# Tuning a helical minibinder against a HEPN domain

A single tryptophan sits among the tyrosines, leucines and charged side chains of a mostly helical site on the target, a HEPN AbiU2-like domain-containing protein from Stutzerimonas. The binder is a 69-residue miniprotein that lays two helices against this site. Nothing here has been made or tested in a lab: structures and binding effects alike are predictions.

Target sequence: MLENSIEHEYFQLEVAYKQFLHLLLKNKKADDPTLKVLLYSGYSRVIQHLWELMKAQVCYKVSKTQSEKENVVEEFIVRALESSAEQYGDETTHPQSKAINLAKYQSFAKDLRIHRNRVSGHVLSQKFSAYPLSDFWSKYHAYVVRLTSSLEQEWSTSISSLASVPEVDSFSKMLTFGQDEWGSNS

Starting binder: MSMNEERIKFLESLISELKKEIKELKDDDDDDSDDEVEFIKSIMKFFMSDKQIIENFEKKRRRRRRRRR

Each mutant is built on, and compared with, the best design so far, called the baseline. Substitutions are always in the binder.

1. R7→Q changes a first-helix arginine that forms a salt bridge with the target's E14, rests against Y17 and hydrogen-bonds to T148. The mutant ranks far worse and is dropped. It cannot be placed reliably on the target, perhaps because the starting design depends on a charge pairing that neutral glutamine cannot supply.

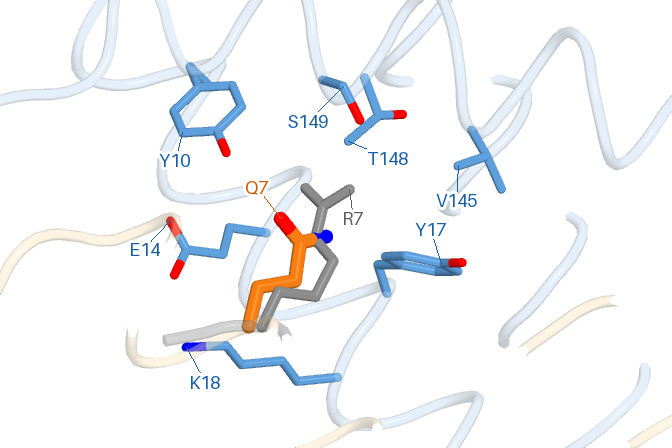
R7→Q near target E14, Y17 and T148, with the old side chain gray, the new one orange and target residues blue. Only one of the repeated predictions is pictured each time, with dashes for its possible hydrogen bonds; some don't hold up in repeat predictions, and the text doesn't count them.

2. F39→N replaces a second-helix ring that lies against the target's K28 and A30. Predicted affinity rises sharply, and this becomes the baseline. The asparagine hydrogen-bonds to the backbone of target N27 and K28, while binder E17 gains a salt bridge with K28 and binder I40 settles against it. A loop with available backbone groups probably suits a small amide better than a bulky hydrophobic ring.

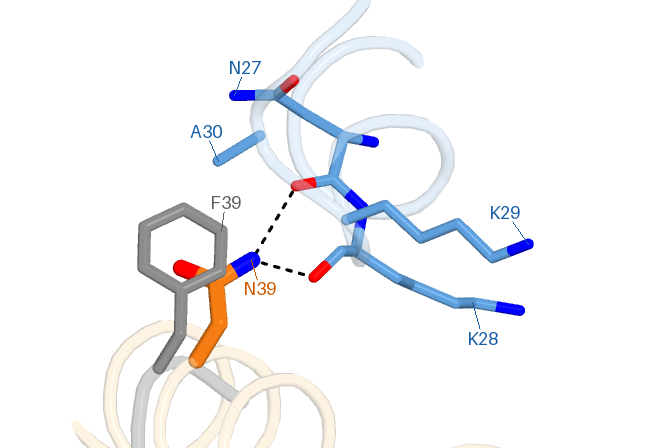
F39→N beside target loop residues N27, K28, K29 and A30.

3. E21→D and D50→Y come together. Binder E21 forms a salt bridge with the target's K28, and D50 hydrogen-bonds to the target's Y17 and H141. The pair is predicted to be highly damaging and is discarded, with no dependable binding arrangement to inspect. Swapping a compact hydrogen-bond acceptor for a large ring looks the more disruptive change, but this mutant cannot separate the two.

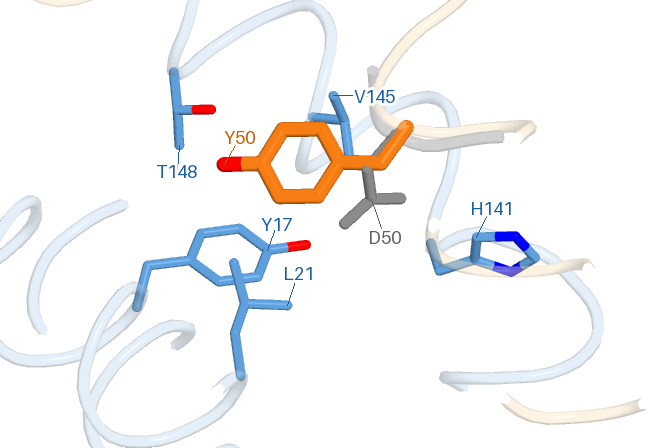
D50→Y with target Y17, L21, H141, V145 and T148.

4. S2→T alters a loop residue that grazes the target's E152, and F57→I alters a second-helix ring lying on target S149, S150 and Q153. The mutant ranks better, so both are kept. T2 still only brushes E152, while I57 reaches target Q87, Y88 and R146 as well as the two serines. Binder R61 gains hydrogen bonds to those serines' backbone, though some contacts elsewhere disappear. The smaller side chain may let the helix seat better, but neither substitution is tested alone.

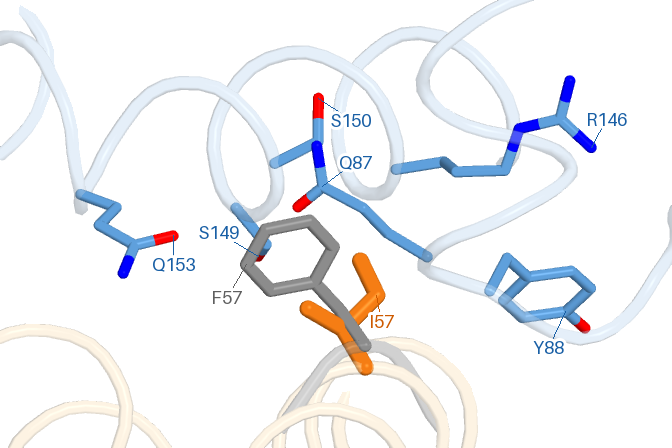
F57→I among target Q87, Y88, R146, S149, S150 and Q153.

5. T2→I changes that lightly touching loop residue again, and L11→K replaces a leucine resting on the target's L21. This mutant ranks much worse, and neither change survives. Its position on the target is uncertain. Putting a charge into a leucine-to-leucine contact is the likelier problem, although a contribution from I2 cannot be excluded.

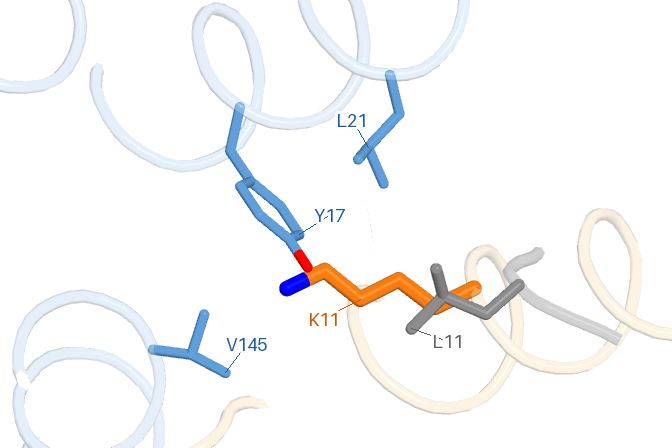
L11→K, laid onto the earlier design's pose, near target Y17, L21 and V145.

6. M3→A, F10→L and L14→M rework the first helix. M3 touches the target's Y10, E14, E152 and S156, F10 touches its K18 and L21, and L14 touches its L21. Predicted affinity is higher, and all three enter the baseline. A3 retains only E152, including a backbone hydrogen bond, and L10 retains only K18, while M14 spreads across L21, H22 and L25. Flexible methionine may cover this patch better beside a smaller neighbor, but the gain belongs to the set.

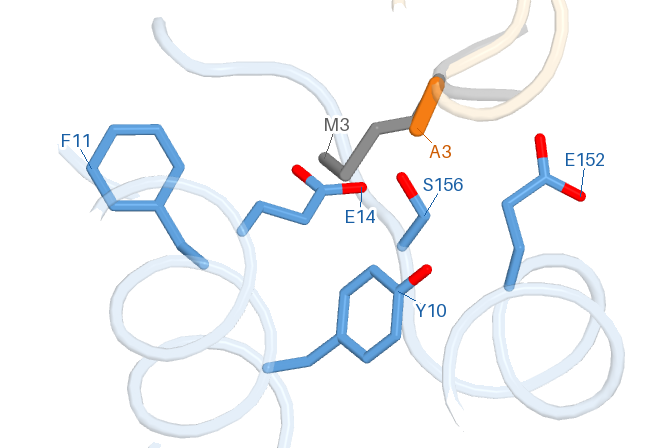
M3→A with target Y10, F11, E14, E152 and S156.

7. E21→D, now alone, shortens an acid that leans on the target's K28. It is predicted to be harmless but brings no gain, so the baseline stands. Aspartate forms a salt bridge with K28, suggesting that either acid suits this lysine. Although the baseline has changed since mutant 3, this points toward D50→Y as the cause of that loss.

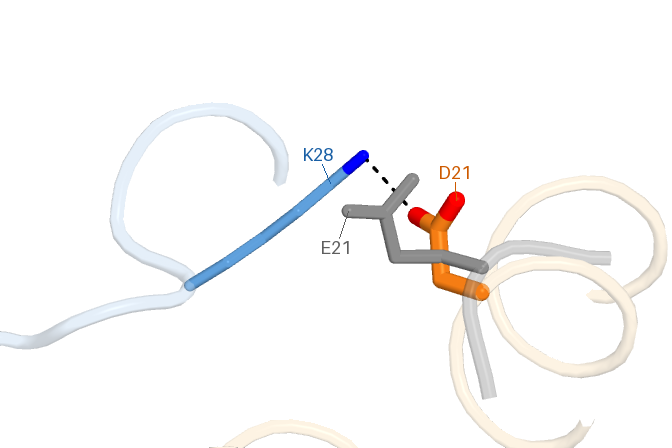
E21→D beside target K28.

8. L10→F puts the original ring back in place of a leucine that touches the target's K18. Predicted affinity falls, and leucine stays. Phenylalanine reaches target K18, L21 and H22, but binder L18 loses target K28 and binder F47 loses target L25. The ring may crowd a patch that M14 already covers, so touching more of the target locally need not help overall.

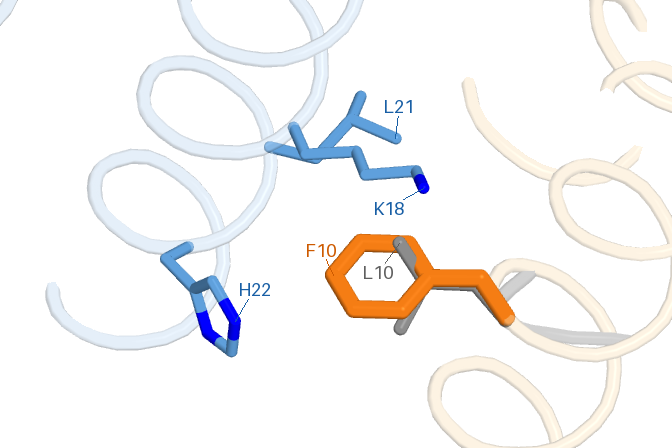
L10→F against target K18, L21 and H22.

9. F46→T shrinks a ring lying against the target's W137. With it, R61→H replaces an arginine that hydrogen-bonds to the backbone of target S149 and S150 and forms a salt bridge with E152. The ranking hardly moves, and the baseline is unchanged. T46 still meets W137, and H61 rests on S150 and Q153. Binder N4 gains a hydrogen bond to E152, which may offset the arginine's lost bonds.

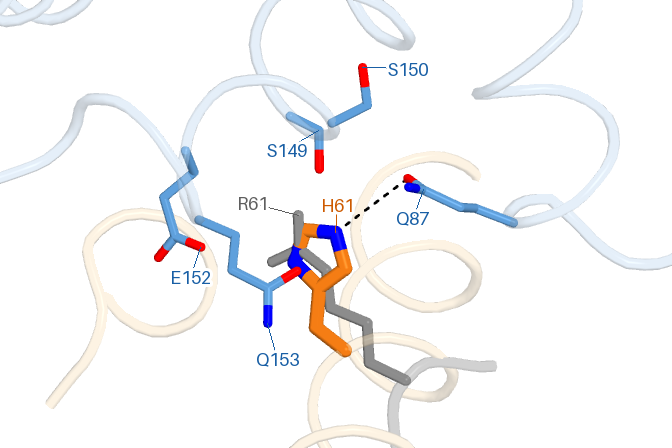
R61→H near target S149, S150, E152 and Q153.

10. I54→V trims a side chain seated on the target's V145 and S149, while N56→R lengthens one touching its Y88. Together they are predicted to be harmful and are left behind. R56 makes hydrogen bonds with target Q87 and Y88, but V54 only skims its partners, and neighboring binder residues I57 and R61 each lose contact with a target serine. Looser packing may outweigh the new bonds, though either substitution could be responsible.

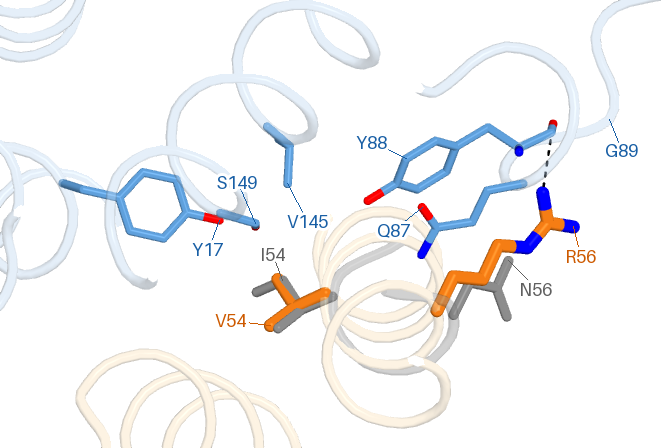
I54→V and N56→R with target Q87, Y88, V145 and S149.

11. E21→D, R61→H and R64→E are combined. E21 touches the target's K28, R61 bonds to its S149, S150 and E152, and R64 just reaches its Q87. Predicted affinity is essentially level, so none is adopted. D21 pairs with K28, H61 lies on S150 and Q153, and E64 grazes Q153. Position 64 seems too peripheral for its charge reversal to matter much.

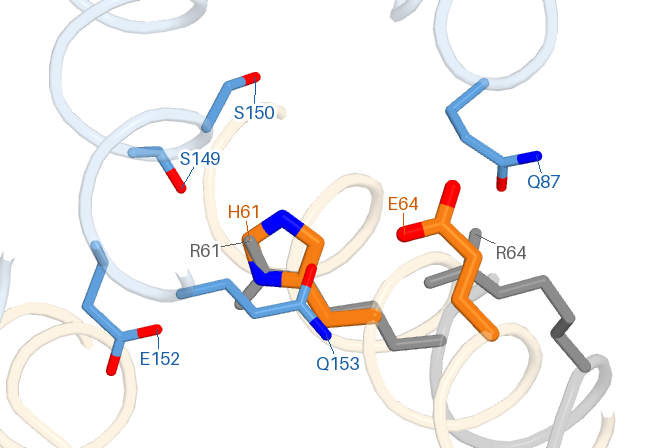
R61→H and R64→E near target Q87, S150, E152 and Q153.

12. E6→A removes an acid paired with the target's K18, I40→V trims a contact with its K28, and R61→E reverses the charge facing its E152. The mutant ranks worse and is set aside. A6 has no lasting contact, V40 keeps K28, and E61 rests on Q153, while binder T2 and N4 lose hydrogen bonds to E152. Repulsion between E61 and E152 is plausible, but the loss of the K18 interaction or the smaller V40 could also matter.

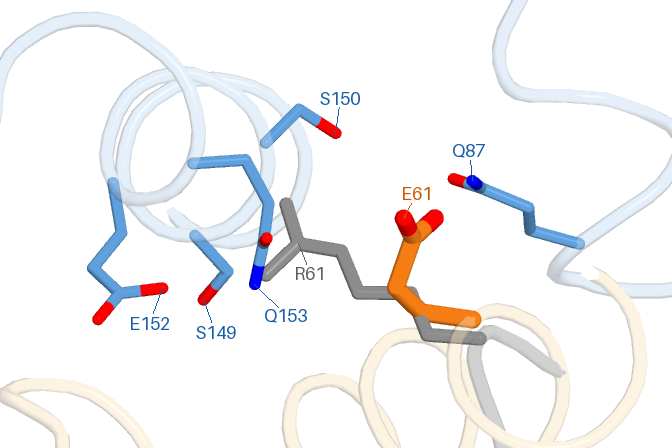
R61→E near target S149, S150, E152 and Q153.

13. E36→I changes a residue lying against the target's K29. It comes with R61→H, at the arginine bonded to target S149, S150 and E152, and R64→E, at the one brushing Q87. The trio is predicted to be tolerated, without displacing the baseline. I36 keeps the K29 contact, H61 hydrogen-bonds to Q153, and E64 stays marginal. Histidine again appears to be a workable alternative to arginine, though only ever alongside other changes.

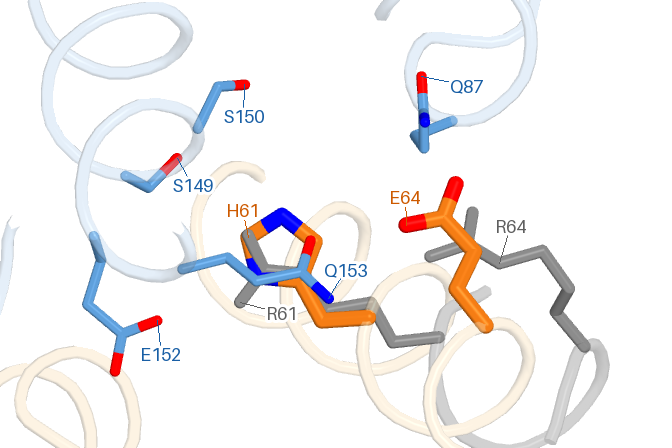
R61→H and R64→E with target Q87, S149, S150, E152 and Q153.

14. E6→S replaces the first-helix glutamate that forms a salt bridge with the target's K18. Predicted affinity barely changes, and glutamate remains. Serine hydrogen-bonds to the same lysine, so a neutral polar partner seems sufficient here.

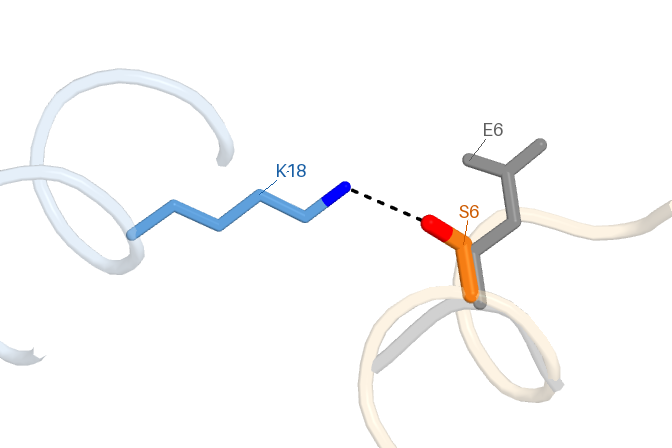
E6→S beside target K18.

15. F46→T, by itself this time, removes the ring next to the target's W137. The mutant ranks about level with the baseline and is not carried forward. Threonine still touches the tryptophan, and binder D50 gains contact with target V145. Apparently W137 does not need an aromatic partner.

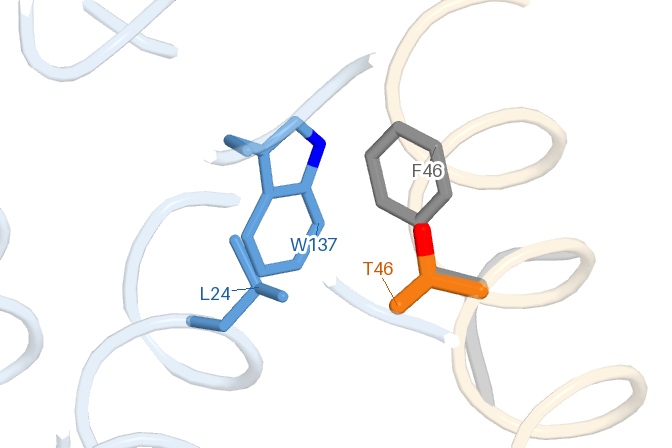
F46→T with target L24 and W137.

16. R7→L replaces an arginine that now rests on the target's Y17 and T148 and hydrogen-bonds to T148. The substitution is predicted to be neutral, so arginine stays. Leucine lies against target Y17 and K18. The contrast with glutamine in mutant 1 may reflect leucine's better hydrophobic packing, or the changed baseline, in which R7 no longer pairs with target E14.

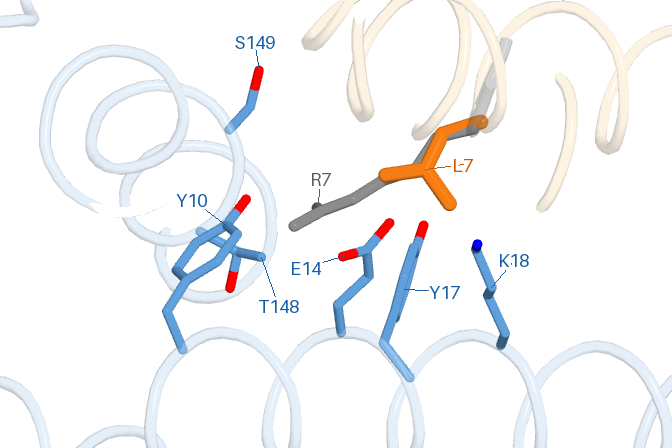
R7→L among target E14, Y17, K18 and T148.

17. E36→I and R64→E change residues that touch the target's K29 and graze its Q87, respectively. Predicted affinity stays about the same, and neither is kept. I36 still lies along K29, presumably against the lysine's hydrocarbon stretch, and E64 has no persistent partner. Neither original charge seems important.

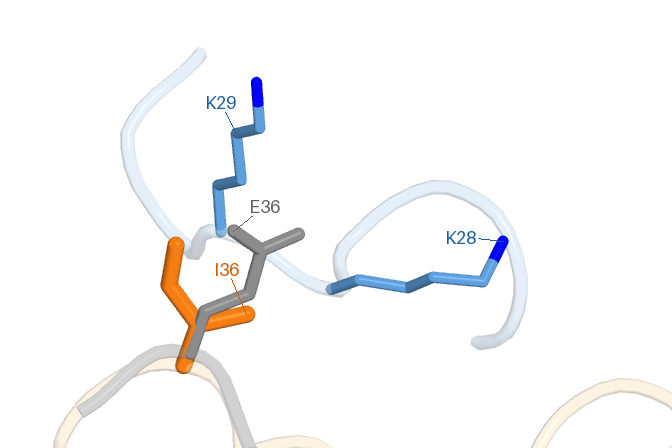
E36→I beside target K28 and K29.

The best design overall is mutant 6, carrying S2→T, M3→A, F10→L, L14→M, F39→N and F57→I. It ranks far better than the start, and its interface is modelled with confidence.

Final binder: MTANEERIKLLESMISELKKEIKELKDDDDDDSDDEVENIKSIMKFFMSDKQIIENIEKKRRRRRRRRR

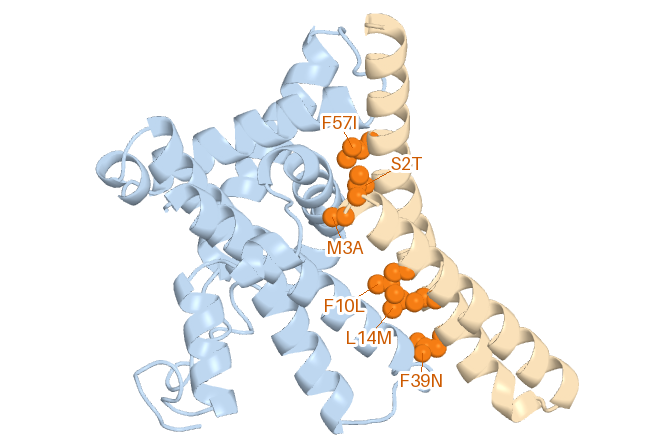
The final complex, with the target pale blue, the binder pale orange and side chains that differ from the start shown as orange spheres.

For this target, the predictions favor hydrophobic cover over its L21, L24 and L25, supplied by binder L11, M14, L18, I43 and F47, with leucine rather than phenylalanine at position 10. At the target's N27–K28 loop they favor a small amide at binder position 39, the clearest single gain, with either acid at 21. The best model also has binder D50 hydrogen-bonding to target Y17 and H141, and isoleucines at 53, 54 and 57 covering the stretch around target Y88, V145 and S149.

The predictions accept arginine or histidine at binder position 61, arginine or leucine at 7 on the final baseline, and glutamate or serine at 6, and they leave some freedom at 36, 46 and 64. They argue against a ring at 39 and, in the starting design, glutamine at 7. Less certainly, because these come only in combinations, they disfavor lysine at 11, tyrosine at 50, valine at 54 together with arginine at 56, and an acid at 61 near the target's E152.